Side-chain preferences of an antibody Fv against a pentapeptide repeat protein

The surface covered by the binder ran from a helical patch of aromatic and acidic residues, across short strands and glutamate-rich loops, to a cluster of arginines and a lysine. It belonged to a pentapeptide repeat-containing protein from Cyanophyceae, and the sequence used may be one domain of that protein. All structures and binding effects described here came from computation rather than measurement.

Target sequence: MDVEEFFRRYEAGERDFSGVDLSGANLEGVVLEDVNFVGADLSGASLCEASLNRVDLSKAELSGASFSEAGLVEVNLTGAILTNTFFGEPCMRRVNLTRVDLSEVNILWIENERRIKGIILCDTTMPDGTIRNDHCI

Starting Fv: VH: EVQLVESGGGLVQPDGSLRLSCAVSGYSSIYSRVMNWIRQTPGKGLEWVASVDYKDEKYYNPSVKGRITISRDGSKNTFYLQMNSLRAEDTAVYYCAKLHSREGFTRFNVWGQGTLVTVSS VL: DIQLTQSPSSLSASVGDRVTITCRASKSLIYDDDDALNWYQQKPGRAPKLLIYAADELDSGVPSRFSGSGSGTDFTLTISSLQPEDFATYYCQQLLDPPSTFGQGTKVEIK

Residues were numbered sequentially along each chain, and those of the binder are marked heavy or light. Each mutant was built on and compared with the baseline, the best design up to that point.

1. The predicted outcome of heavy S32L+R102Q with light D33G was a large gain in binding. Heavy Leu32 gave up the serine's hydrogen bonds to target Glu11 but packed against Phe7, Tyr10 and Val30, keeping the backbone bond to Val31. Heavy Arg102 had lain near the like charge of target Arg115, whereas glutamine hydrogen-bonded to that residue and to the backbone of Glu69, Ala70 and Glu89. Light position 33 lost only a marginal contact with target Lys117. Hydrophobic burial and relief of repulsion were both plausible causes, and the three substitutions together became the baseline.

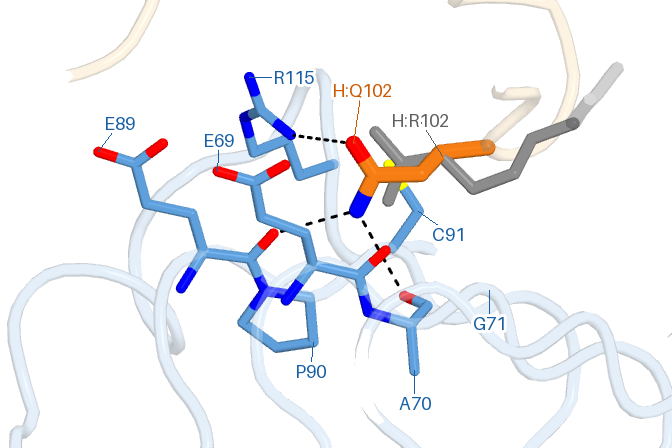
Heavy R102Q near target Glu69, Ala70, Glu89 and Arg115, with the old side chain gray, the new one orange and target residues blue. In every panel, a dashed line is a polar contact in that particular model; some don't hold up in repeat predictions, and the text doesn't count them.

2. Relative to the baseline, heavy R33M+E103P with light D56N gave a poorer predicted binder. Heavy Arg33 had hydrogen-bonded to the backbone of target Glu28 and packed on Gly29 and Val30, while methionine only grazed Gly29. Light Asn56 reduced a salt bridge with target Arg114 to a hydrogen bond. Heavy Pro103 added contacts with target Cys91 and Arg93, which apparently did not compensate.

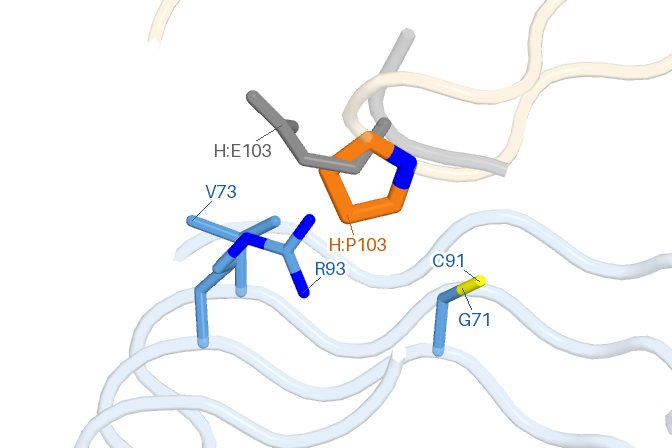
Heavy E103P near target Val73, Cys91 and Arg93.

3. For light Y53Q+A54Q, the computed verdict was strongly unfavorable. Light Tyr53, a framework residue, had hydrogen-bonded to target Arg115, which the shorter glutamine scarcely reached. Light position 54 kept its backbone bond to target Arg114. This suggested that the tyrosine mattered, although neither substitution was tested alone.

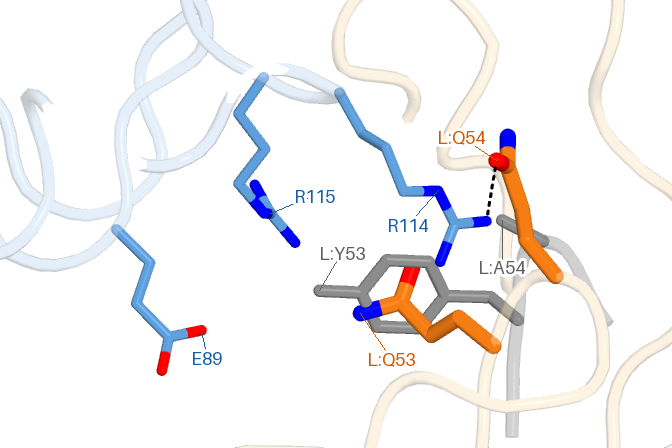
Light Y53Q+A54Q near target Glu89, Arg114 and Arg115.

4. With heavy R33G, predicted binding weakened. Removing the side chain abolished its contacts with target Glu28, Gly29 and Val30. Heavy Ser28, Ser29 and Tyr31 also lost contacts, so the flexible glycine may have loosened CDR-H1 as a whole.

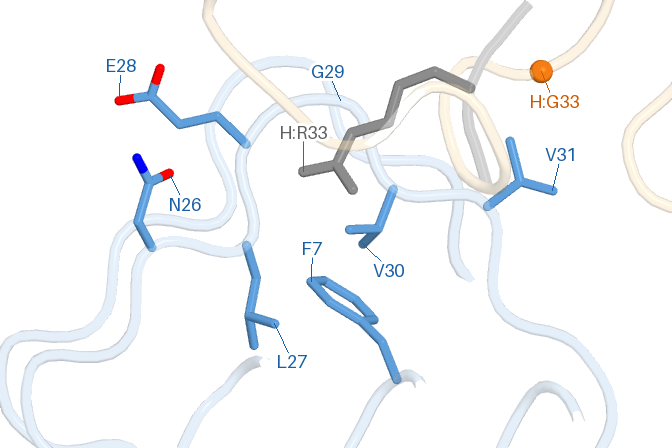
Heavy R33G near target Glu28, Gly29, Val30 and Val31.

5. Heavy G26R+R33Y+E103K greatly weakened modelled binding. Heavy Arg26 lost the backbone hydrogen bond that glycine had made to target Asn26, and heavy Tyr33 kept the bond to Glu28 but no longer packed on Val30. Heavy Lys103 hardly touched target Val73 and Arg93, against which glutamate had packed, perhaps because Arg93 repelled it. The loss could not be assigned to one substitution.

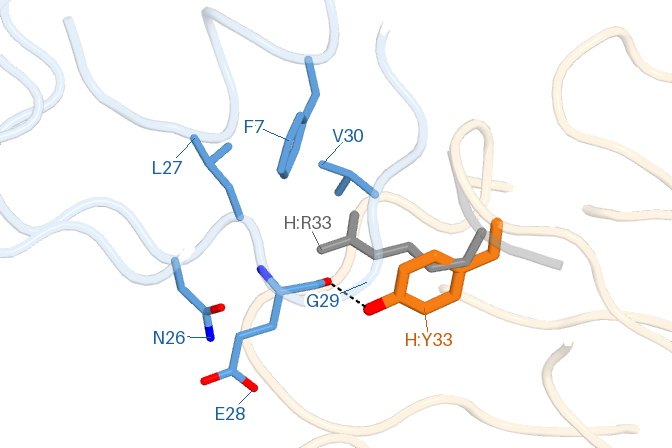
Heavy R33Y near target Glu28, Gly29 and Val30.

6. The outcome of heavy F105I was a large predicted loss of binding. The phenylalanine, in CDR-H3, had packed against target Arg114 and Arg115, whereas isoleucine reached only Arg115. The hydrogen bond from heavy Gln102 to Arg115 also disappeared. A flat aromatic ring probably suited these arginines better than a smaller, branched side chain.

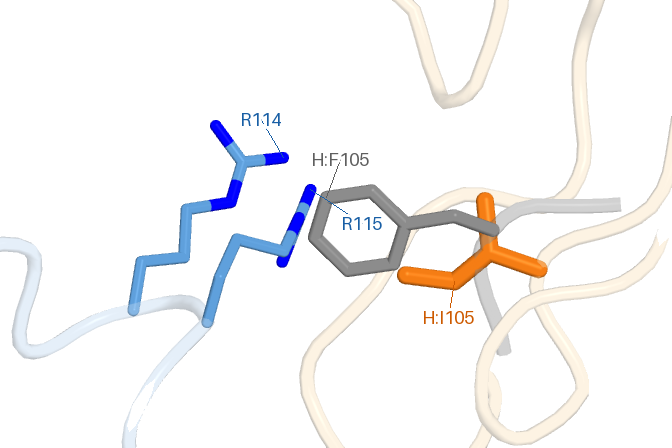
Heavy F105I near target Arg114 and Arg115.

7. Compared with the baseline, heavy Y31L+R33Q gave a roughly equivalent predicted binder, and the pair was not retained. Heavy Leu31 packed on target Glu11 as tyrosine had. Heavy Gln33 kept the contact with target Gly29 but lost Val30 and the bond to Glu28, while heavy Ser28 gained packing on Phe7. The bond to Glu28 thus seemed dispensable, at least in this combination.

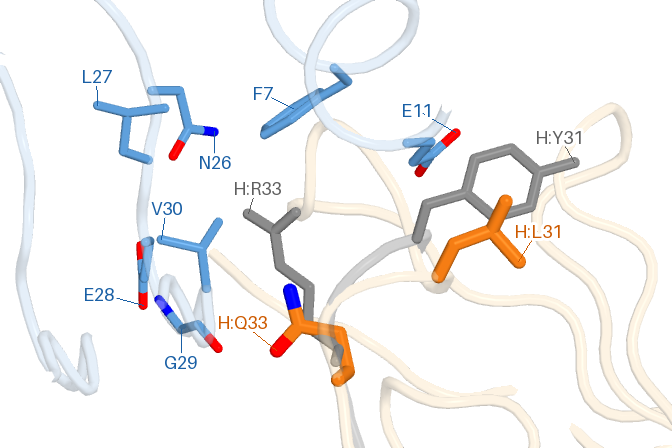
Heavy Y31L+R33Q near target Phe7, Glu11, Glu28 and Gly29.

8. The computed verdict on heavy E103A was favorable, and this mutant became the baseline. Glutamate had packed on target Val73 and Arg93 without forming a salt bridge, and alanine retained only the Arg93 contact. Nearby, heavy His100 gained packing on target Glu69 and heavy Gln102 on Gly71, although Gln102 lost its bond to Arg115. Shedding an unpaired charge may have let CDR-H3 settle more favorably.

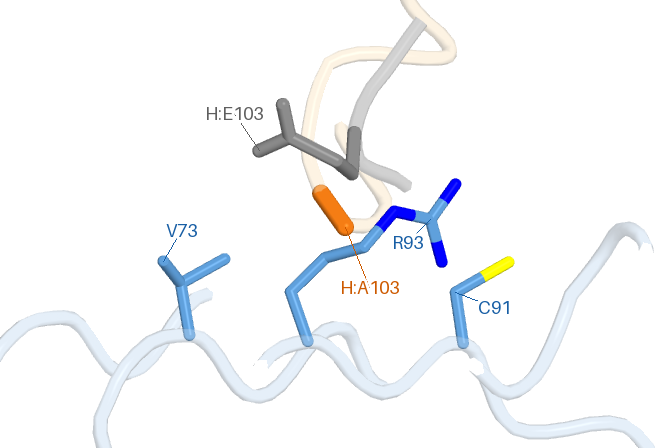
Heavy E103A near target Val73, Cys91 and Arg93.

9. With heavy Y54H+K55R, predicted binding improved, and both substitutions were carried forward. Heavy His54 preserved the tyrosine's packing on target Val31 and Glu33 and its hydrogen bond to Glu33. Heavy Lys55 had made little contact with Glu33 in the baseline, whereas arginine formed a salt bridge. That bridge was a possible source of the gain, though its contribution was not isolated.

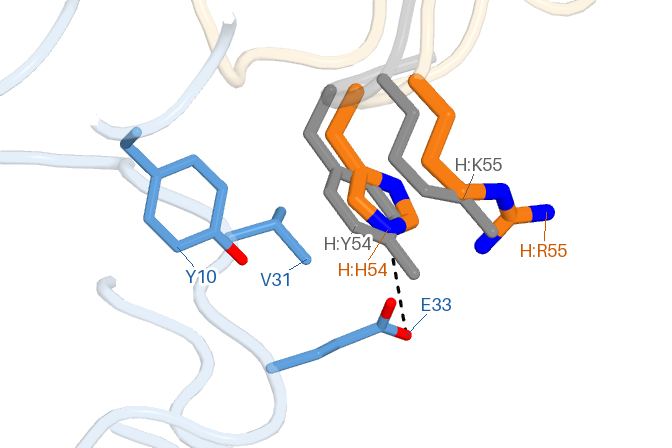
Heavy Y54H+K55R near target Tyr10, Val31 and Glu33.

10. Heavy R33Y, on its own, weakened modelled binding. Tyrosine reproduced the arginine's contacts with target Glu28, Gly29 and Val30, so these did not explain the result. However, heavy Tyr27 traded its packing on Glu28 and Gly29 for a backbone bond to Asn26, and heavy Ser28 lost its own bond to Asn26. The rigid ring may have displaced its neighbors.

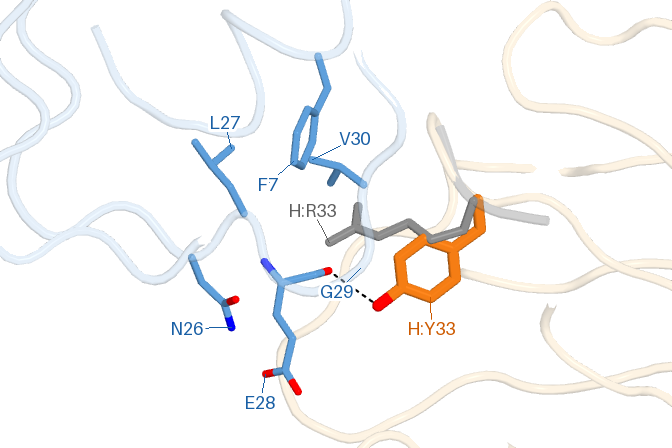
Heavy R33Y near target Asn26, Glu28, Gly29 and Val30.

11. The predicted outcome of heavy S28M was no real change in binding, and serine was kept. Methionine still packed on target Asn26 but could not make the serine's hydrogen bond to its backbone. That bond appeared to contribute little by itself.

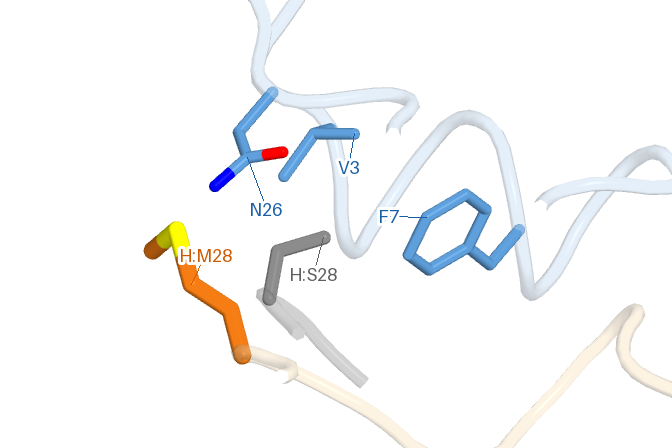
Heavy S28M near target Val3, Phe7 and Asn26.

12. Relative to the baseline, heavy H54F with light D32Y gave a much poorer predicted binder. Heavy Phe54 still packed on target Val31 and Glu33 but, unlike tyrosine or histidine, offered the carboxylate no hydrogen bond. Light position 32 only brushed target Lys117 before and after, though it lost a negative charge beside a basic surface. Either substitution could have been responsible.

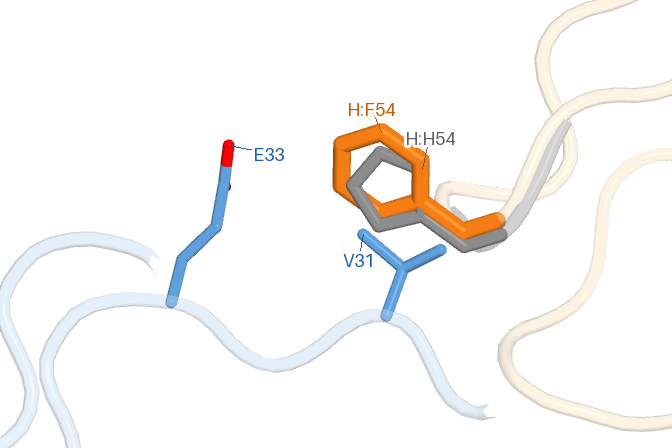
Heavy H54F near target Val31 and Glu33.

13. For heavy G26T+F105K, the computed verdict was strongly unfavorable. In the baseline, heavy Gly26 had lightly touched target Asn26 and heavy Phe105 had packed on Cys91. The mutant could not be placed reliably on the target, so its contacts were unknown. Putting a lysine near target Arg114 and Arg115 was a plausible but unconfirmed cause.

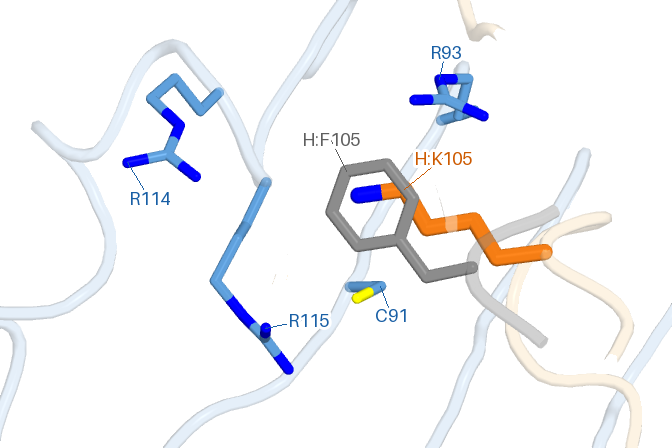
Heavy F105K with target Cys91, Arg93, Arg114 and Arg115.

14. With heavy S101I and light E57Q, predicted binding improved, and the pair entered the baseline. Heavy Ser101 had only skimmed target Ala50, Ser51 and Gly71, whereas isoleucine packed on Ser51. Light Gln57 gave up salt bridges to target Arg114 and Arg115, and heavy Asn109 lost a hydrogen bond to Glu49. Meanwhile, light Asp32 gained a salt bridge to target Arg94 and light Gly33 a backbone bond to Lys117. Better packing and new CDR-L1 contacts may together have outweighed the losses.

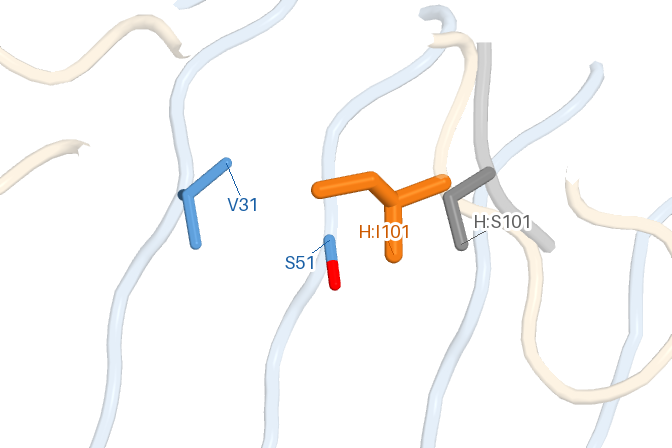
Heavy S101I near target Val31 and Ser51.

15. Heavy R33M+I101V with light D34V weakened modelled binding. Heavy Met33 held none of the arginine's contacts, while heavy Val101 kept target Ser51 and added Val31. Light Asp34 had formed salt bridges with target Arg93, Arg114 and Lys117, all of which valine forfeited. New salt bridges elsewhere, from heavy Arg55 to target Glu33 and heavy Arg107 to Glu69, apparently did not make up the difference.

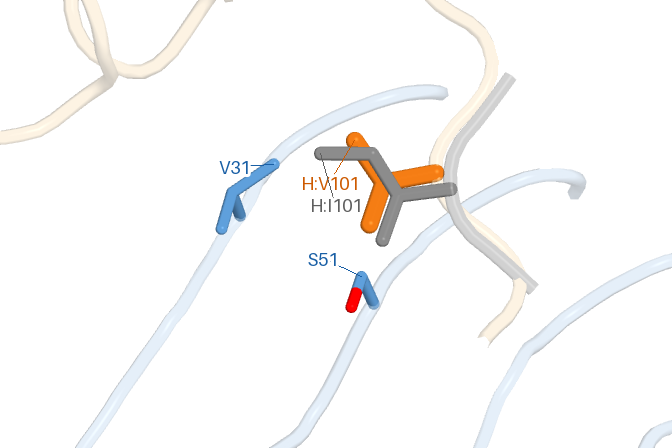
Heavy I101V near target Val31 and Ser51.

The best design overall was mutant 14, which carried heavy S32L+Y54H+K55R+S101I+R102Q+E103A and light D33G+E57Q. Its interface was modelled with confidence, and it was predicted to bind far better than the starting Fv.

Final Fv: VH: EVQLVESGGGLVQPDGSLRLSCAVSGYSSIYLRVMNWIRQTPGKGLEWVASVDHRDEKYYNPSVKGRITISRDGSKNTFYLQMNSLRAEDTAVYYCAKLHIQAGFTRFNVWGQGTLVTVSS VL: DIQLTQSPSSLSASVGDRVTITCRASKSLIYDGDDALNWYQQKPGRAPKLLIYAADQLDSGVPSRFSGSGSGTDFTLTISSLQPEDFATYYCQQLLDPPSTFGQGTKVEIK

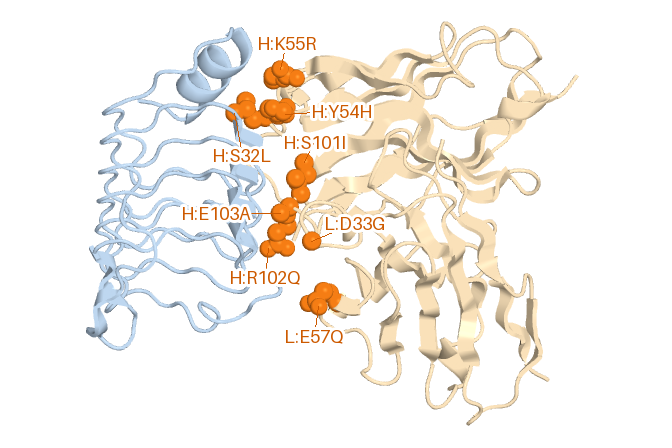
The final complex, with the target pale blue, the binder pale orange and side chains that differ from the start as orange spheres.

Against the target's hydrophobic patch of Phe7, Tyr10 and Val30, the predictions favored leucine at heavy 32. Beside it they favored arginine at heavy 33, where glutamine was tolerated in one combination, glycine and tyrosine were each detrimental, and methionine appeared only in poorer mutants. Near target Glu33 they favored a hydrogen-bonding ring at heavy 54, paired with arginine at heavy 55. Heavy 28 and 31 seemed more permissive.

In CDR-H3, the preferred design had an aliphatic residue at 101, a neutral hydrogen-bonding glutamine at 102, a small uncharged residue at 103 and an aromatic ring at 105. Only the last two preferences rested on single substitutions. Target Glu49 was met by heavy Lys98 and His100, and the basic cluster by light Tyr53 and the aspartates at light 32, 34 and 56, although light Glu57 could be given up. The predictions argued for keeping those partners and the glycine at heavy 26, and for avoiding positive charge near target Arg93, Arg114 and Arg115.